The binder in this example covers a largely hydrophobic patch on an HTH domain-containing protein from Cytophagales. Helices supply most of the patch, with an aspartate at one edge and the target's extended N-terminus at another. The binder is a nanobody that reaches this surface with all three CDR loops.

Target sequence: MPLQTFPQTLALIGRIDYLIRTRATGTPEQMAERLGVSRSTWFNYVAVLKTDMNFPIEYDRQAQTYYYTRPGAFRMGYVVTEPDVAMPTI

Starting nanobody: QVQLVESGGGSVQAGGSLRLSCAASGTTSSLRTVGWFRQAPGKEREGVAALIIVFRGIYYADSVKGRFTVSLDNAKNTVYLQMNSLKPEDTALYYCAAIVRLRSLGFSESDVNYWGQGTQVTVSA

This is the structural model for those sequences.
């Protein structure tokens, strides 16, 4: 994987987030191929997102997709914290 | 348990180049982001350039884009900052910085876990 600018890194993580959120990643091999990385690099991506950044990622072997076990959002912008905000969008 | 040692600072005339090095030792497998801050006299310390290792992501401050290049030699656990087309306003104490847990994609002082001692860069007109 060549070096990526900061906007490209955000886009990469945003794409991963979208596919996990919509349960559309496919298998680890399919994600690695889609991103143009090795399978081990894909596992490193998942490990950092899951353990460092606390993304609640798991893999469903029957559905052959990654998914989130809890609702949430990946955000880089300002978030208005209203008591009744049930589901902030992207 | 990470130690960072900078080298390569010095004095140059405007338009010149310098290459800073930062040798990392200790539990270097824990590194997530490595990069450079600088502090000019009377100013706050600011992020200059960073590499988010796992994603190979690169950040540059707007003031250095196109002139500075950050890189990593994994075999030597050494981070470099190639500084070209130097200007007097680049004069500062440059610090190597490391983040060992990627809680966000941020590169601010509060994210940094380990600092080097700093190396002086002086650019004369």
């Amino acid at each position: 994987m060549p070096l990526q600018t900061f906007p490209q890194t955000l886009a990469l993580i945003g794409r991963i987030d979208y596919l996990i959120r919509t349960r559309a990643t496919g298998t680890p091999e399919q994600m690695a191929e889609r991103l143009g990385v090795s399978r081990s690099t894909w596992f490193n991506y998942v490990a950092v997102l899951k353990t460092d950044m606390n993304f609640p990622i798991e893999y469903d072997r029957q559905a052959q997709t990654y998914y989130y076990t809890r609702p949430g959002a990946f955000r880089m912008g300002y978030v208005v914290t209203e008591p009744d905000v049930a589901m902030p969008t992207i | 348990q990470v130690q960072l040692v900078e080298s390569g600072g010095g004095s140059v005339q405007a338009g010149g180049s310098l290459r800073l090095s930062c040798a990392a030792s200790g539990t270097t497998s824990s590194l997530r982001t490595v990069g450079w801050f600088r502090q000019a006299p009377g100013k706050e310390r600011e992020g200059v350039a960073a590499l988010i290792i796992v994603f190979r992501g690169i950040y540059y401050a707007d003031s250095v884009k196109g002139r500075f290049t950050v890189s990593l030699d994994n075999a030597k656990n050494t981070v470099y900052l190639q500084m070209n087309s130097l200007k007097p306003e680049d004069t500062a104490l440059y610090y190597c910085a490391a983040i060992v847990r990627l809680r966000s994609l941020g590169f601010s002082e509060s994210d940094v876990n380990y600092w080097g001692q700093g190396t002086q860069v002086t650019v004369s007109a």

Residues are numbered sequentially along each chain, without an antibody numbering scheme. All structures and binding effects here are model predictions, so experiments could tell a different story.

In the starting design, CDR2 lies along target residues M1 to F6 and sets F55 among T9, I13, Y45, V48 and L49. CDR1 and CDR3 meet around the target's D52.

## Mutant 1: R103E

R103E, in CDR3, gives a poorer predicted binder than the starting design. The arginine only grazes the target's D52 and M53, yet with glutamate the model cannot place the nanobody reliably. A negative charge near D52 may be unwelcome, or the loop may depend on the arginine for its shape.

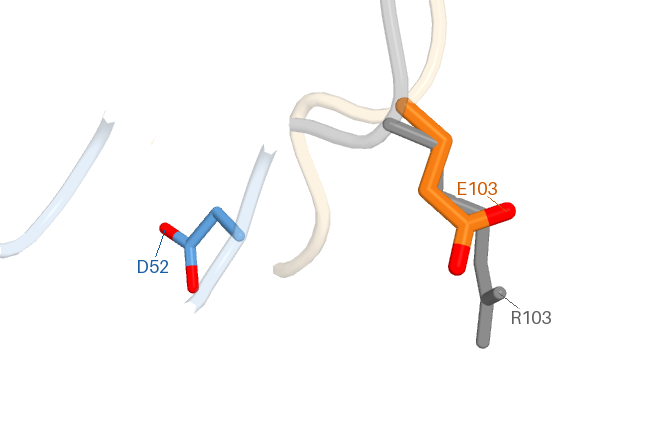
R103E beside target D52, with the old side chain in gray, the new one in orange and the target in blue. The close-ups each come from a single predicted structure, whose polar contacts are dashed; some don't hold up in repeat predictions, and the text doesn't count them.

## Mutant 2: L102G

With L102G, one step back along CDR3, the nanobody is a poorer predicted binder. The leucine rests against target V48, D52 and M53, while its backbone hydrogen-bonds to D52. Glycine leaves the pose uncertain, probably because it removes that hydrophobic cover and loosens the backbone.

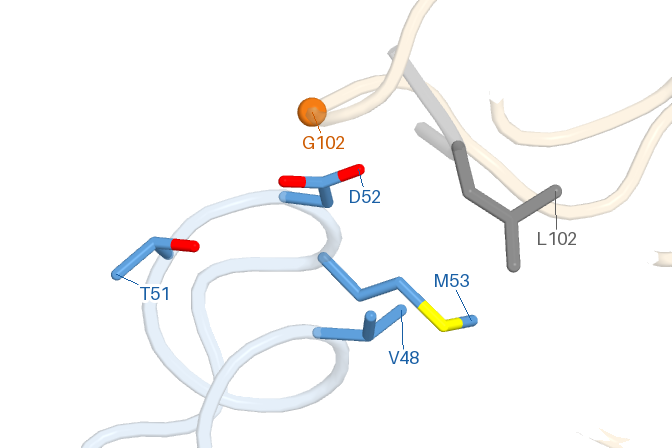
L102G, laid onto the earlier design's pose, with target V48, T51, D52 and M53.

## Mutant 3: L105M

The CDR3 substitution L105M makes a poorer predicted binder. Leucine nestles among the target's F6, L10, I13 and M53. Methionine is also hydrophobic, but no dependable pose emerges with it, suggesting that this pocket prefers a compact, branched side chain.

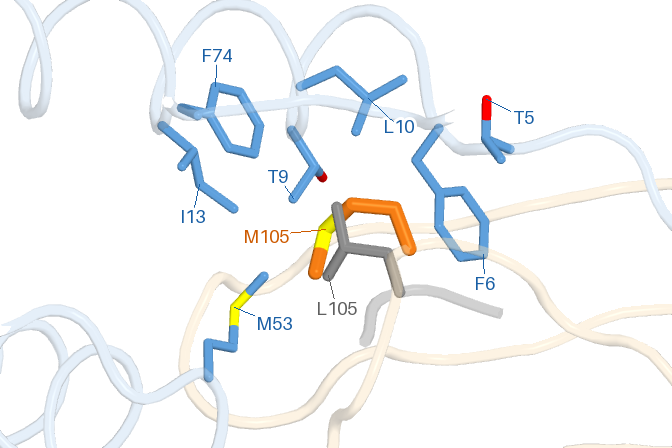
L105M with target T5, F6, T9, L10, I13, M53 and F74.

## Mutant 4: R101H

R101H, also in CDR3, yields a poorer predicted binder. The arginine hydrogen-bonds to the backbone of target T51 and leans on D52. Histidine is shorter and usually neutral, which may explain why the model no longer settles on a binding mode.

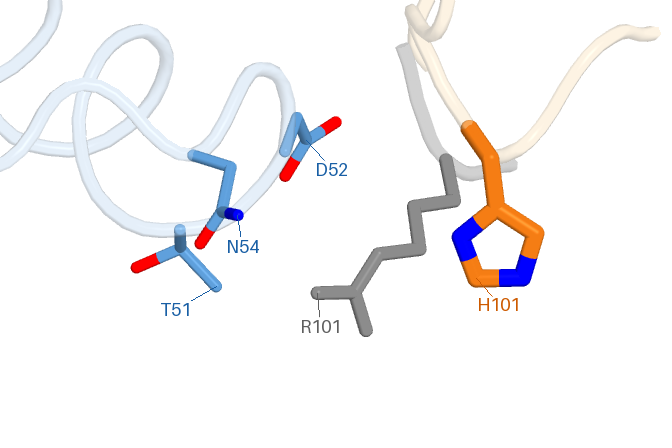
R101H with target T51, D52 and N54.

## Mutant 5: L105E

The L105E mutant is a poorer predicted binder. Its placement is unreliable, and the leucine's old neighbors suggest why: target F6, L10, I13 and M53 are all nonpolar. Burying a carboxylate there would strip away its water without offering a partner in return.

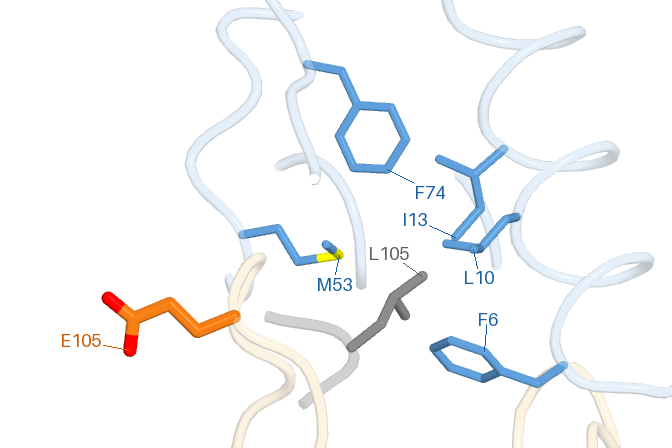
L105E, laid onto the earlier design's pose, with target F6, L10, I13, M53 and F74.

## Mutant 6: R32Y

In CDR1, R32Y produces a poorer predicted binder. The arginine lies against the target's D52 and forms a salt bridge with it. An uncharged tyrosine cannot make that bridge, and the modelled complex becomes doubtful.

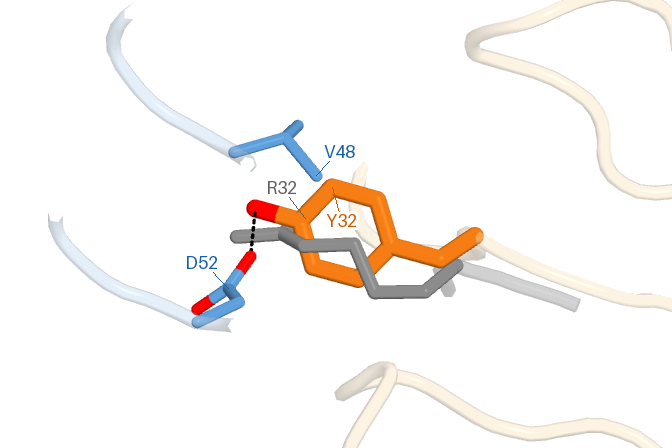
R32Y with target V48 and D52.

## Mutant 7: R32T

R32T puts a small polar residue at the same position and is a poorer predicted binder. Threonine has neither the reach nor the charge to pair with target D52 as arginine does, and the pose is again unresolved. Since both large and small neutral residues fare badly, charge is the likely issue.

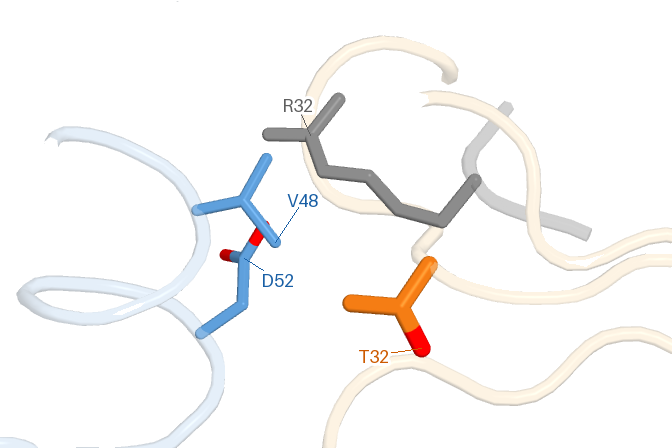
R32T with target V48 and D52.

## Mutant 8: S108R

S108R, further along CDR3, makes a better predicted binder than the starting design. The serine has no lasting contact with the target, while the arginine just brushes target Y78. So light a touch hardly explains the gain, though added positive charge may help. This mutant becomes the best design so far.

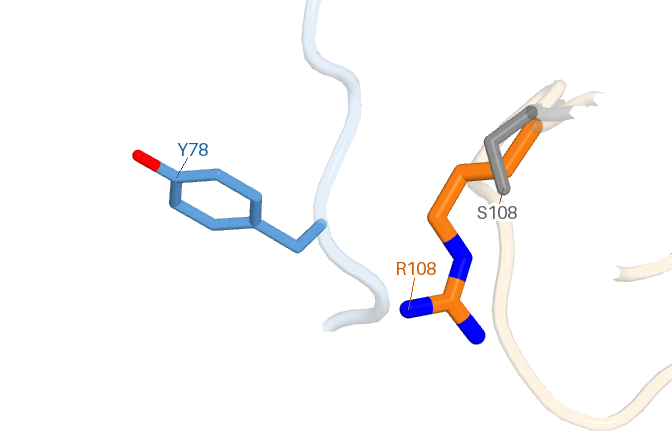
S108R near target Y78, with the old binder laid onto the new pose.

## Mutant 9: R32K

Added on top of S108R, R32K leaves a predicted binder of about the same quality. Lysine does what arginine does in this design, lying against target V48 and forming the salt bridge with D52, although the binder's L102 loses its packing against D52. This supports the idea that position 32 needs a long, positively charged side chain. With no clear gain, arginine stays.

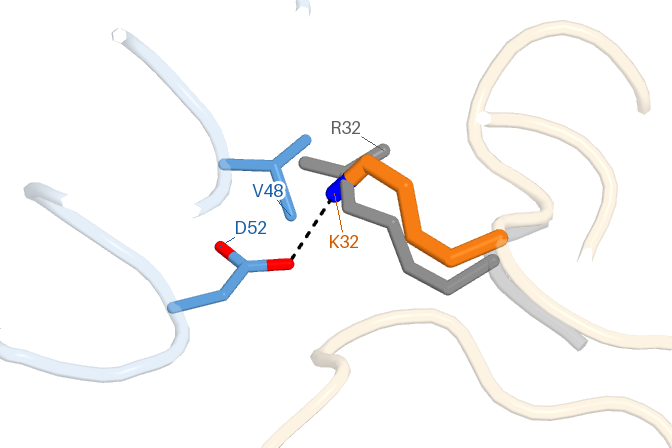
R32K with target V48 and D52.

## Mutant 10: R32Y with S108R

R32Y, now made in the S108R background, is a far poorer predicted binder than the best design so far. The arginine it replaces touches target V48 and bridges to D52, and without it the model finds no trustworthy arrangement. The extra charge at binder position 108 apparently cannot stand in for that ion pair.

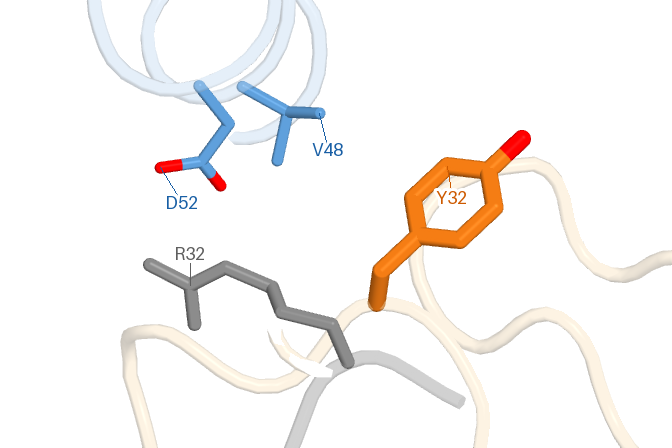
R32Y in the S108R background, with target V48 and D52.

## Mutant 11: G106R

G106R, in CDR3, gives a far better predicted binder. The glycine lightly touches target Y78 and V79, whereas the arginine skims M76. The pose also shifts, and the binder's F55 gains a backbone hydrogen bond to target Q4. The benefit may therefore come from a less flexible loop reseating the nanobody, more than from the arginine's own contact. G106R joins S108R in the best design so far.

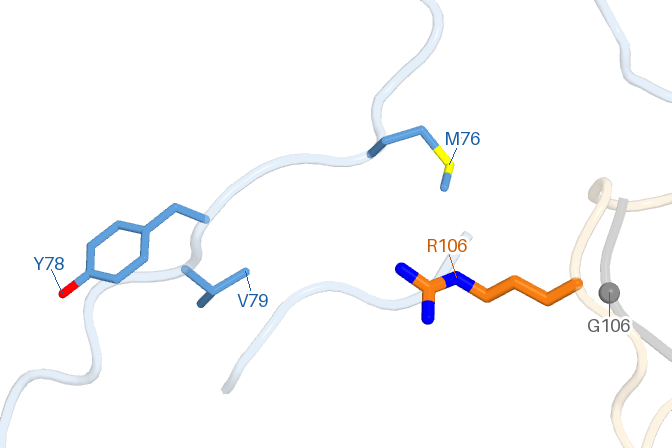
G106R with target M76, Y78 and V79.

## Mutant 12: R103G

A far poorer predicted binder results from R103G. The arginine makes only glancing contact with target D52, yet the pose becomes uncertain without it. Glycine adds no negative charge, so repulsion cannot explain both this result and R103E. The arginine may support the loop or contribute longer-range attraction, but the contacts do not settle this.

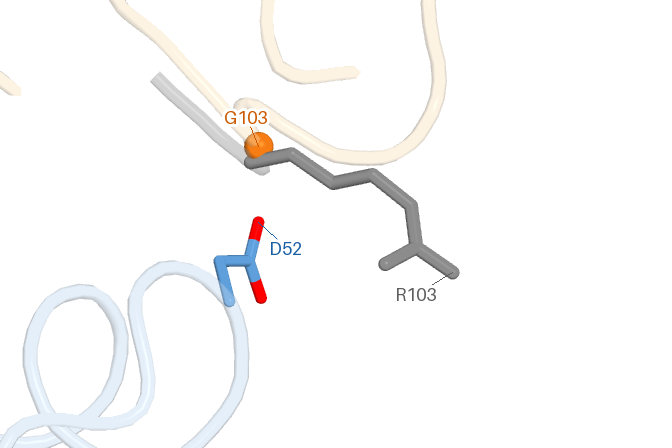
R103G beside target D52.

## Mutant 13: F107L

F107L turns the design into a better predicted binder. Neither side chain at this CDR3 position keeps steady contact with the target, so the effect is probably indirect. The binder's Y59 now rests on target F6, and its L105 trades contact with target L10 for M76, as if the smaller residue lets the loops settle differently. F107L is carried forward with G106R and S108R.

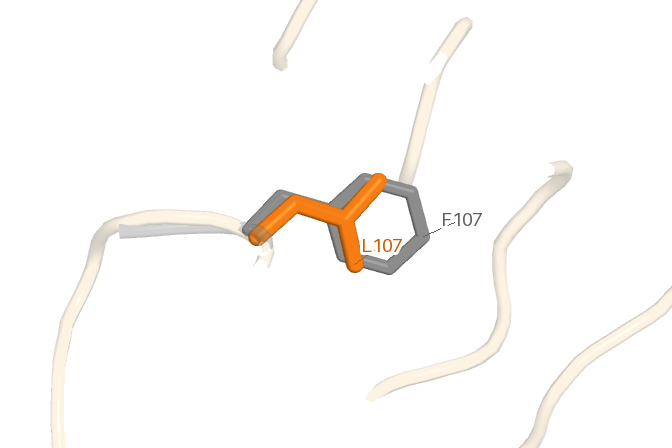
F107L, with no target residue close enough to be drawn.

## Mutant 14: L105W

With L105W, the nanobody is a far poorer predicted binder than the best design so far. Tryptophan keeps the leucine's contacts with target F6, I13, M53 and M76 and reaches F74 as well. Touching more does not mean fitting better, and the bulky ring may crowd the pocket. Together with L105M and L105E, this points to a need for both leucine's shape and its nonpolar character.

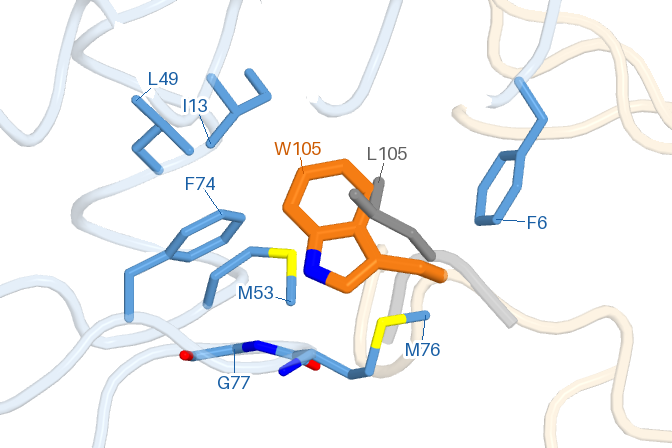
L105W with target F6, I13, L49, M53, F74, M76 and G77.

## Mutant 15: G57Y

The CDR2 substitution G57Y makes a far poorer predicted binder. Glycine only skirts target Q4 and T9, while tyrosine presses against T5, F6 and T9. Meanwhile, the binder's I58 loses its backbone hydrogen bond to target F6, Y59 comes away from F6, and L105 loses target M53. The ring seems to wedge apart the backbones that glycine allows to pair closely.

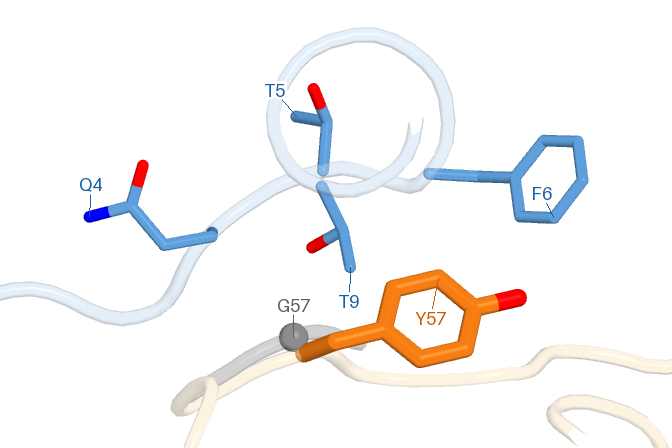
G57Y with target Q4, T5, F6 and T9.

## Mutant 16: V54S

V54S, also in CDR2, yields a far poorer predicted binder. Valine sits against target N44, Y45 and V48, but serine reaches only V48. The binder's F55 picks up contact with V48, while its R32 loses V48 and its L105 loses M53. The small polar side chain probably leaves this helix face poorly covered.

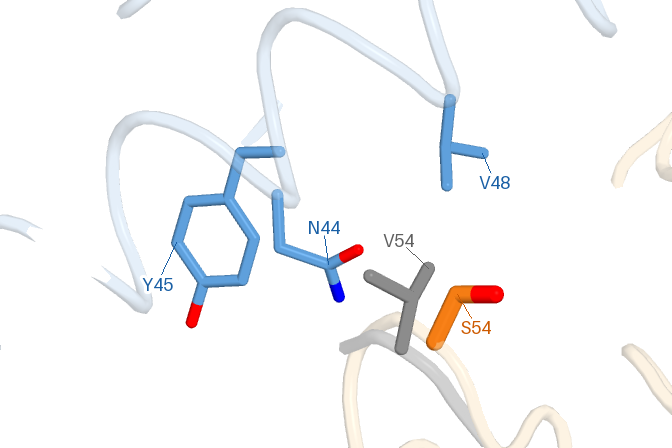
V54S with target N44, Y45 and V48.

## The final design and what the target wants

The best design overall carries G106R, F107L and S108R. It is a far better predicted binder than the start, with a confidently modelled interface.

Final nanobody: QVQLVESGGGSVQAGGSLRLSCAASGTTSSLRTVGWFRQAPGKEREGVAALIIVFRGIYYADSVKGRFTVSLDNAKNTVYLQMNSLKPEDTALYYCAAIVRLRSLRLRESDVNYWGQGTQVTVSA

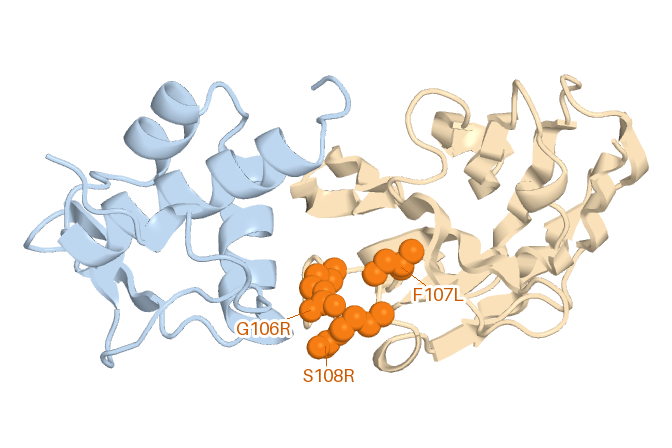
The whole final complex, with the target in pale blue, the binder in pale orange and the side chains that differ from the start as orange spheres.

The predictions favor well-fitted hydrophobic side chains over the target's helices. The binder's V54 covers N44, Y45 and V48, its L102 covers V48 and M53, and its L105 sits among F6, I13, M53 and M76. Binder F55, never varied here, lies against target T9, I13, Y45 and L49.

Around target D52, the predictions favor positive charge: arginine or lysine at binder position 32, and arginine at 101 and 103. In the final design, R101 hydrogen-bonds to the backbone of target T51 and D52 and also to N54. Along the target's N-terminus, binder R56 and I58 pair backbone to backbone with Q4 and F6, and glycine at binder position 57 appears to leave room for this.

The modelled gains come from the CDR3 rim, with arginine at 106 and 108 and leucine at 107, all of which touch the target little or not at all. The changes to avoid, by these predictions, are removing the positive charges near D52, shrinking binder V54 or L102, adding bulk at 57, and swapping L105 for something more flexible, charged or larger.